The target is the PTS sugar transporter subunit IIA from Eubacteriales, possibly a single domain of it.

Target sequence: MTKFENADTKEVKNESTENPKVTEACTPDLNLEIACPVKGTIIPVTEVKDEAFASQGMGDGIGIIPQDGNIYAPFDGTIEAVFPTGHAIGLSSNGVSLLIHIGIDTVKLNGEGFHLMVNQDDCVKKGDLLVSFDQKLLEEKGYDPTVICIVTEMDEQAHLNIESHCEKNAMEQVMVVKNSQEE

Starting minibinder: SRRRREEIIRRARRLLFLLAAMRGMSYEEAERMGNEKVREAREDIEREFRELEREFRRYGLERMFERFRRRLQ

In silico complex, binder last:
Amino acid sequence: MTKFENADTKEVKNESTENPKVTEACTPDLNLEIACPVKGTIIPVTEVKDEAFASQGMGDGIGIIPQDGNIYAPFDGTIEAVFPTGHAIGLSSNGVSLLIHIGIDTVKLNGEGFHLMVNQDDCVKKGDLLVSFDQKLLEEKGYDPTVICIVTEMDEQAHLNIESHCEKNAMEQVMVVKNSQEE
Amino acid sequence: SRRRREEIIRRARRLLFLLAAMRGMSYEEAERMGNEKVREAREDIEREFRELEREFRRYGLERMFERFRRRLQ
């Protein structure tokens, strides 16, 4: 009856083969580079002539005094929302949400002068055209064409670094969101 | 489930974006100016708001929804 002993090799070592738990304590570093979506002059959002944006209540970022009317994707990501007038687009990547709002009070134009190229839930690549707008039309109708570009959501441990009071071509880095400890 | 909750929260964040994009134009002003895209967007926003409120209530998330609502006001 003891003929079944196959217990010669028992050794099992146990290696722990568990997949590494990712890293609540060891979160991968976030480094999302945000390119300037339009050619222009960069100012801090606090200098935008609209108190709702300048108060930073919706987030921190920049205003861009535009030199043309072409708005490009600042990173690879997802279009989270578009307003039907085309004056505002929300994008996200890596847990970071960005609002691009073209001009001040331009919702009142009801889409006149805006040509939206994307829809909600589209995947975009950095440099894709998102929307074009007629800057001269805005100015002729008395609208401030400043493009507002603000981070509306990011990890609580992340911080936003901005470049301001400078000139940028579209696609040049203008902001970065990092969760590393740089001050 | 956790994925369903995350989707509901994502829908709420999108709604906050749309409300922010519409700021500076009241319903009365949009109606007076004949701004049909803004009026239609407002109607869609209100419908989504009611649906989200029901979804948050169905999954017991009403307090989180109120925090999202207050971010715009």

All structures and effects here come from computed models and their interface scores, not from experiments.

What does Ala21→Gly/Met22→Leu do in the binder's first helix? The predicted effect is positive, and this becomes the working design. Gly21 gives up alanine's contact with the target's Phe83 but keeps the backbone hydrogen bond to His87, while Leu22 takes over methionine's packing on Phe83. Losing a methyl group may let the helix sit closer, though neither mutation is tested alone.

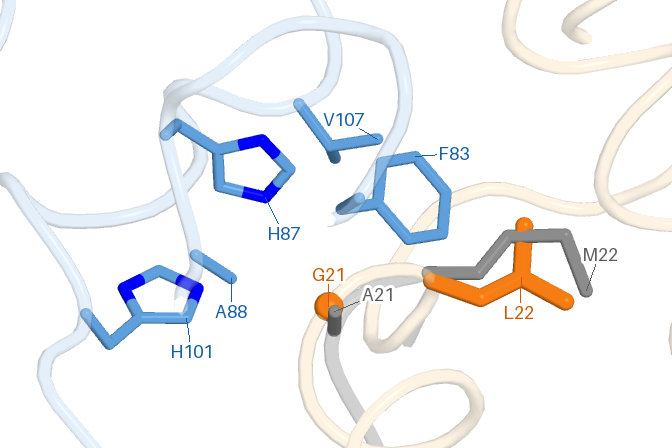
Ala21→Gly/Met22→Leu near the target's Phe83 and His87, with old side chains gray, new ones orange and target residues blue. These views use one predicted model apiece and draw its polar contacts as dashes; the discussion ignores those that don't recur across predictions.

How does Gly34→Ala/Lys37→Phe fare, in a loop and the third helix? It is expected to be a much weaker binder. Lys37 lay against the target's Thr85 and Asn110, with a backbone hydrogen bond to the latter, and Gly34 grazed Asn110. Neither replacement holds a steady contact, and the binder docks differently. Either mutation could be responsible.

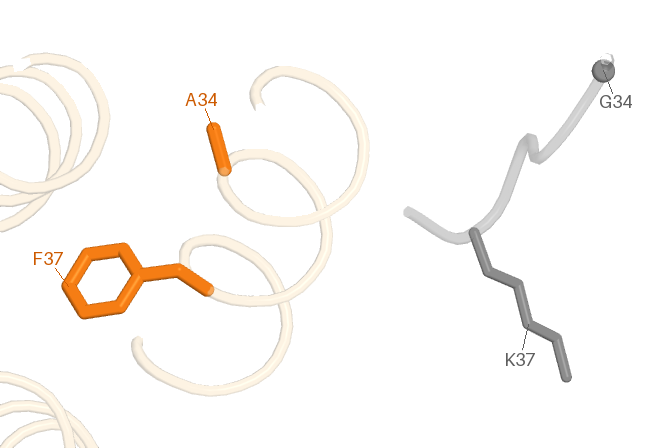
Gly34→Ala/Lys37→Phe, with the old binder overlaid on the new pose and no target residue close enough to draw.

What about Leu22→Met/Arg67→Pro, in the first and fourth helices? The score is essentially unchanged, so the working design stays. Methionine covers the target's Phe83 as leucine did, suggesting that either flexible hydrophobic side chain fits. Pro67 loses arginine's salt bridge to the target's Glu156, with no evident net cost.

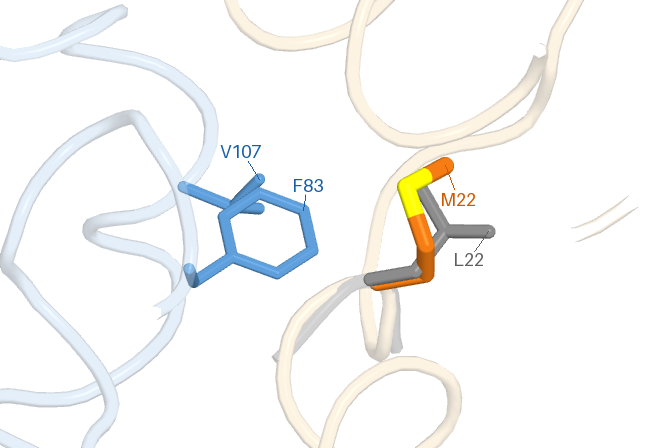
Leu22→Met beside the target's Phe83 and Val107.

Next comes Leu22→Tyr/Met25→Ile, in the first helix and the following loop: what happens? The pair is inferior by the score. Tyr22 reaches the target's Val107 as well as Phe83, and Ile25 retains methionine's contacts with Val107 and Lys108. Farther along, however, the first helix loses its packing on the target's Ala81 and its salt bridge to Glu153. The ring or the branched side chain may nudge it out of place.

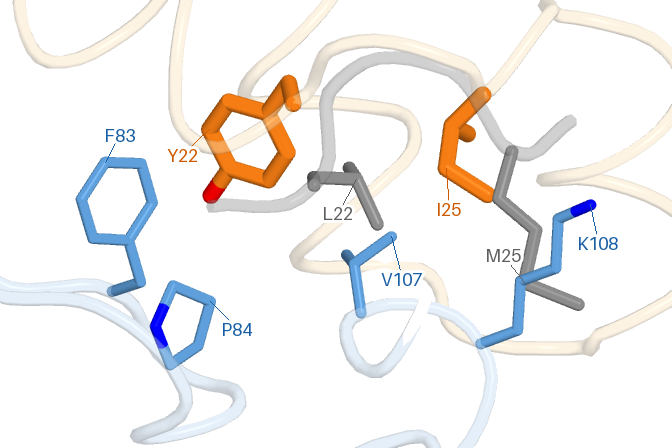
Leu22→Tyr/Met25→Ile among the target's Phe83, Pro84, Val107 and Lys108.

What is the effect of Phe17→Asn in the first helix? The predicted effect is negative. Phenylalanine spreads across the target's strands, touching Glu80, Ala81, Gly90, Ser97, Leu98 and Leu99. Asparagine keeps the Gly90 contact and hydrogen-bonds to Glu80, which apparently cannot make up for the surface the ring buried.

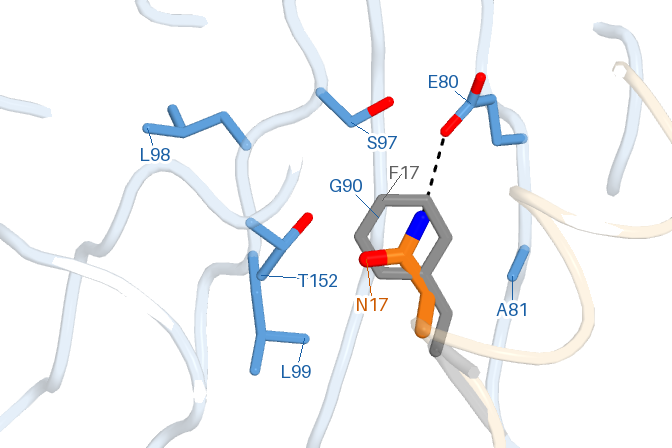
Phe17→Asn against the target's Glu80, Ala81, Gly90 and Leu99.

And Lys37→Asp, a charge reversal in the third helix? This is expected to be a weaker binder. Aspartate abandons the target's Thr85 and Asn110 and only brushes Pro84. The binder's Asn35 and Val38 also lose hydrogen bonds to the target's Lys108 and Asn110, respectively, so a short acidic side chain seems to unsettle the whole segment.

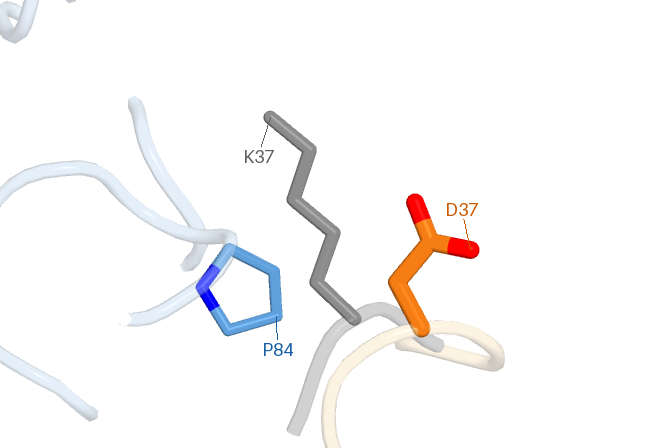
Lys37→Asp near the target's Pro84, with the old binder overlaid on the new pose.

What follows from Met25→Asp, in the loop after the first helix? The design is far inferior by the score. Methionine rests on the target's Val107 and Lys108, whereas aspartate finds no lasting partner. The likely cost is lost hydrophobic packing, perhaps compounded by repulsion from the target's nearby Asp50 and Asp105.

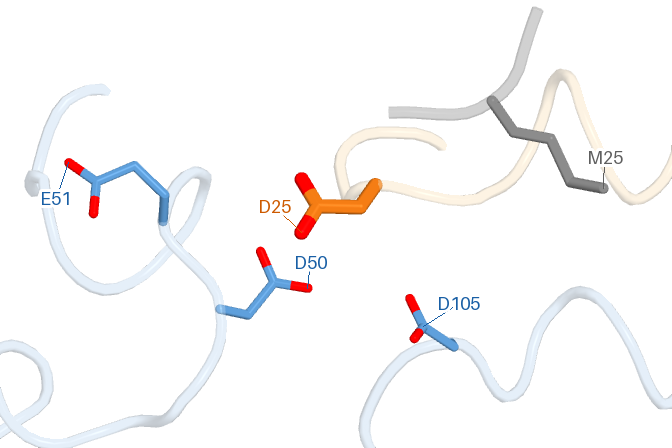
Met25→Asp near the target's Asp50, Glu51 and Asp105, with the old binder overlaid on the new pose.

How does the first helix respond to Gly21→Leu? The predicted effect is strongly negative. Glycine's backbone hydrogen-bonds to the target's His87, but with leucine the binder cannot be placed reliably. There is probably too little room for the side chain where the helix approaches so closely.

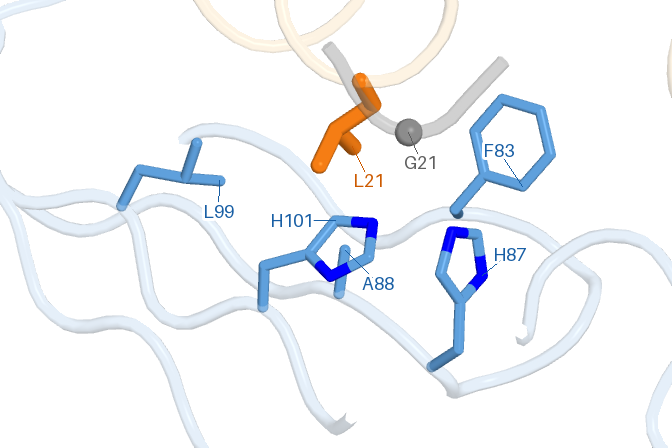
Gly21→Leu amid the target's Phe83, His87, Ala88, Leu99 and His101.

What does this round's Leu18→Gln do, one turn earlier? The predicted effect is neutral, and leucine is kept. Glutamine preserves the packing on the target's Ala81 and Phe83 and adds a hydrogen bond to the backbone of Val82. That bond may offset the cost of partly burying a polar group.

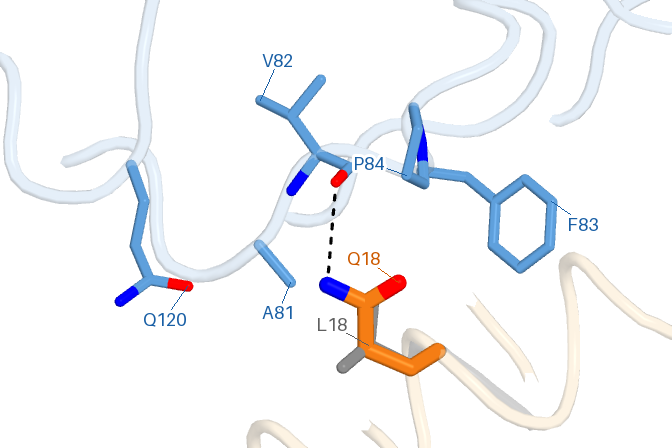
Leu18→Gln beside the target's Ala81, Val82 and Phe83.

How about Gly24→Ala/Arg71→Lys, in a loop and the fourth helix? The result is expected to be a weaker binder. Gly24 only skimmed the target's Lys108, while Ala24 presses on Asp105. Lys71 loses arginine's hydrogen bond to the backbone of the target's Thr152. Alanine could strain a loop shaped around glycine, but the two effects cannot be separated.

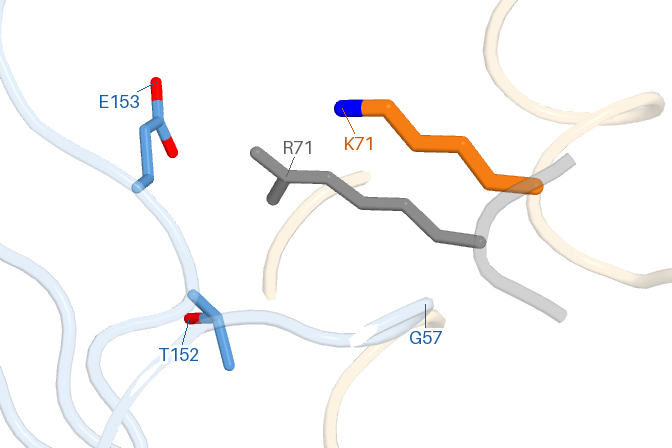
Arg71→Lys near the target's Gly57, Thr152 and Glu153.

What comes of Glu29→Leu in the second helix? It is level by the score and is not adopted. The salt bridge to the target's Lys108 gives way to a glancing contact, while the binder's Met33 now leans on that lysine. The charge pair seems dispensable, as exposed ones often are.

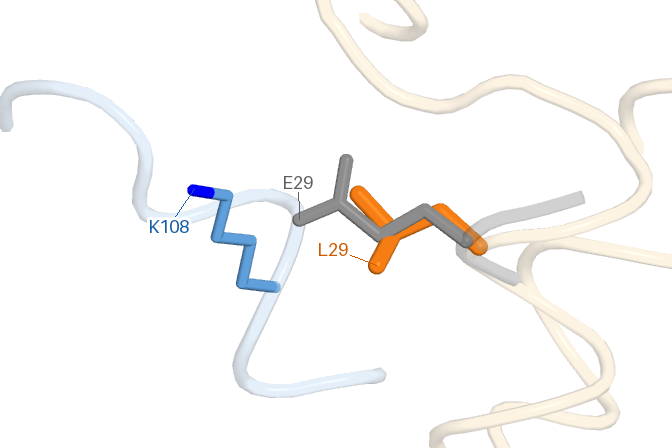
Glu29→Leu next to the target's Lys108.

What happens with Phe17→Thr/Glu29→Trp, in the first two helices? The predicted effect is large and negative. Thr17 touches the target's Ala81, Ile89 and Gly90 but misses Glu80, Ser97, Leu98 and Leu99. Trp29 replaces the salt bridge to the target's Lys108 with packing. The earlier single mutations make the missing phenylalanine the likelier cause, though tryptophan may contribute.

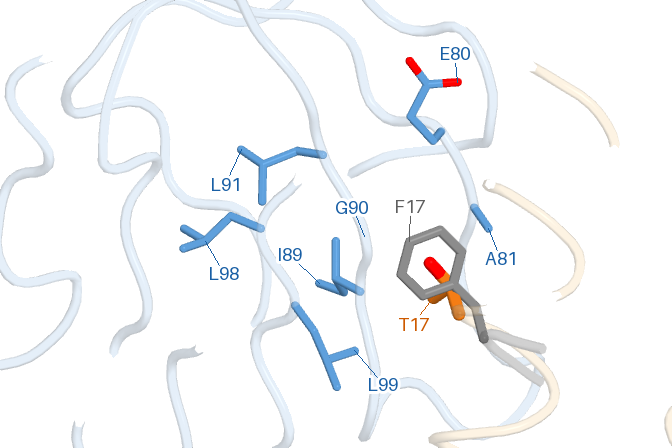
Phe17→Thr against the target's Ala81, Ile89, Gly90 and Leu99.

And Gly21→Trp, back in the first helix? This is expected to be a far weaker binder. As with leucine, no dependable docked structure emerges to replace the one with glycine bonded to the target's His87. Alanine fitted in the starting design, so the space seems to admit only the smallest residues.

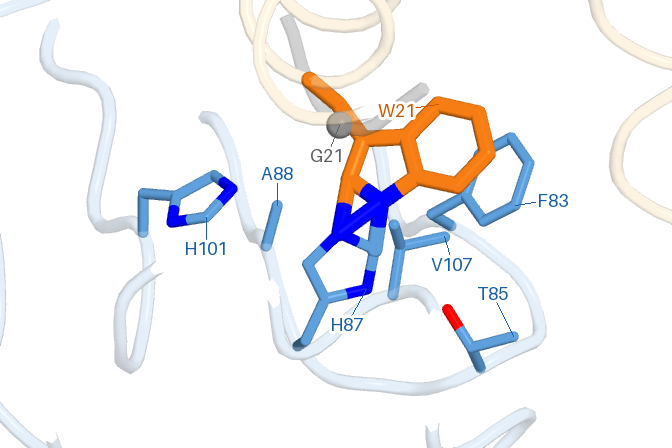
Gly21→Trp amid the target's Phe83, Thr85, His87, His101 and Val107.

What does Arg71→Met do in the fourth helix? It is superior by the score and becomes the working design. Methionine forfeits the hydrogen bond to the target's Thr152 and scarcely reaches Met58. Elsewhere, the binder's Arg23 leaves the target's Ala52, gaining a salt bridge to Asp105 and packing on Val107, and the binder's Met33 meets Lys108. The benefit may therefore be indirect.

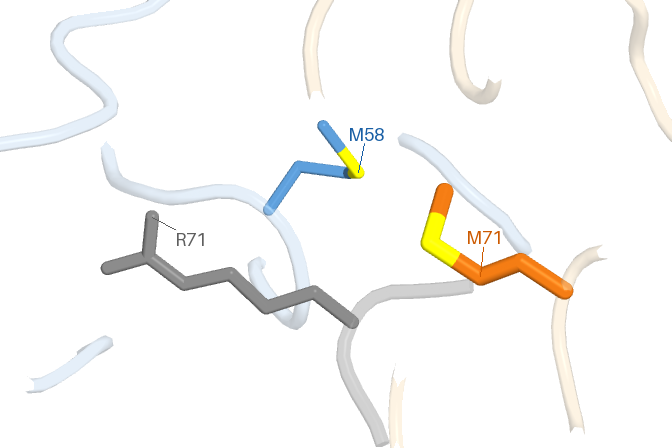
Arg71→Met near the target's Met58, with the old binder overlaid on the new pose.

How does Arg14→Gln fare in the first helix? The predicted effect is negative. Arginine lies along the target's Ala81 and Gln120, whereas glutamine turns to Glu80 and hydrogen-bonds to its backbone. The binder's Arg67 also loses its bond to the target's Gly57. Arginine's reach and positive charge plausibly suit this acidic edge better.

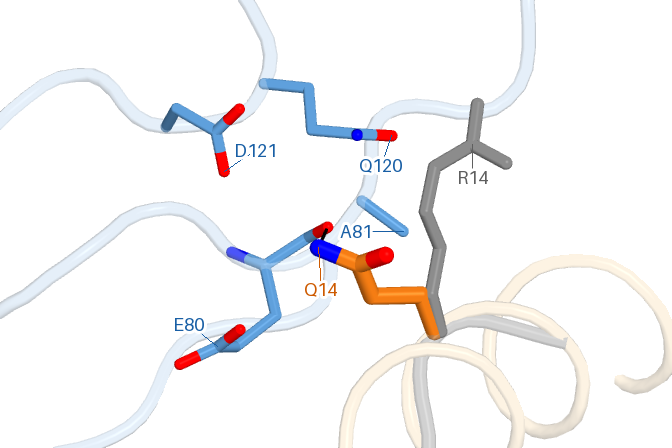
Arg14→Gln among the target's Glu80, Ala81, Gln120 and Asp121.

What about Ile8→Ala, earlier in that helix? It is inferior by the score. Neither side chain steadily touches the target, so direct contacts offer no explanation. The binder's Arg23 does lose the target's Phe53, Asp105 and Val107, hinting that isoleucine helps hold the binder's own shape.

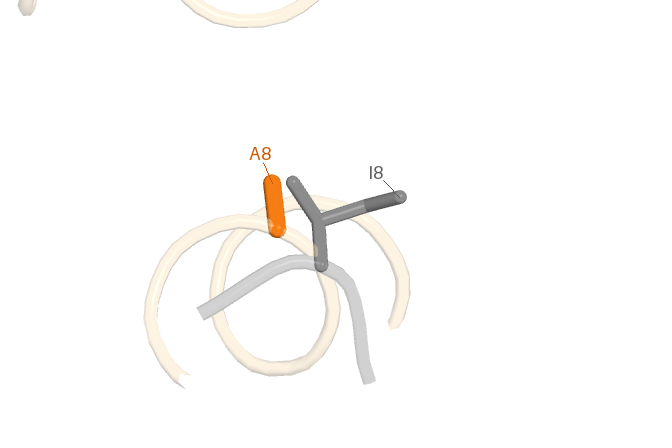
Ile8→Ala, with no target residue close enough to draw.

What results from Arg14→Gln/Met64→Glu, in the first and fourth helices? The pair is expected to be a weaker binder than the working design. Gln14 again trades the target's Ala81 and Gln120 for Glu80, and the binder's position 64 has no steady target contact before or after. Arg14→Gln was unfavorable alone and could account for the result.

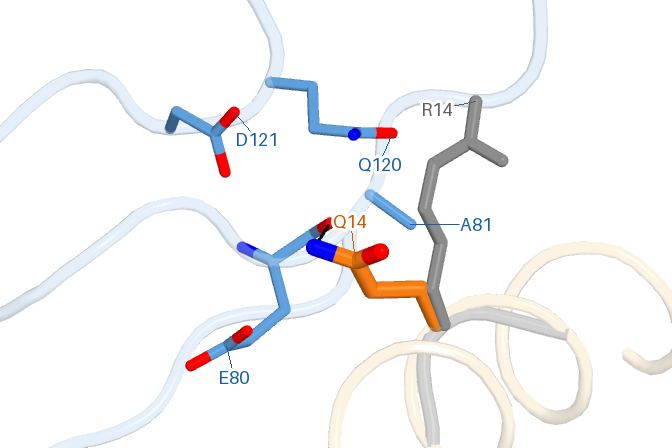
Arg14→Gln near the target's Glu80, Ala81, Gln120 and Asp121.

The best design overall carries Ala21→Gly/Met22→Leu/Arg71→Met. It is far superior to the start by the score, with a confidently predicted interface.

Final sequence: SRRRREEIIRRARRLLFLLAGLRGMSYEEAERMGNEKVREAREDIEREFRELEREFRRYGLERMFERFRRMLQ

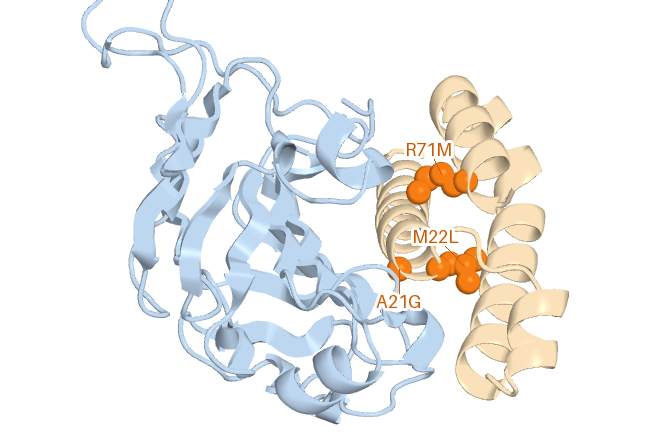
The final complex, with the target pale blue, the binder pale orange and the changed side chains as orange spheres.

What, then, does this target want from a binder? The predictions favor a closely seated first helix, with a large hydrophobic ring at binder position 17 over the target's Ala81, Gly90 and Leu99, glycine at 21 against His87, and leucine or methionine at 22 on Phe83. Position 18 accepts leucine or glutamine, and arginine is preferred to glutamine at 14.

Beyond that helix, the models favor the binder's Met25 on the target's Val107 and Lys108, and its Lys37 beside Asn110. The binder's Arg23 pairs with the target's Asp50 and Asp105, although it is never mutated. Methionine is favored over arginine at 71, and the salt bridge from 29 appears optional. The changes to avoid are bulk at 21, small polar residues at 17, aspartate at 25 or 37, and trimming Ile8, even though it lies outside the interface.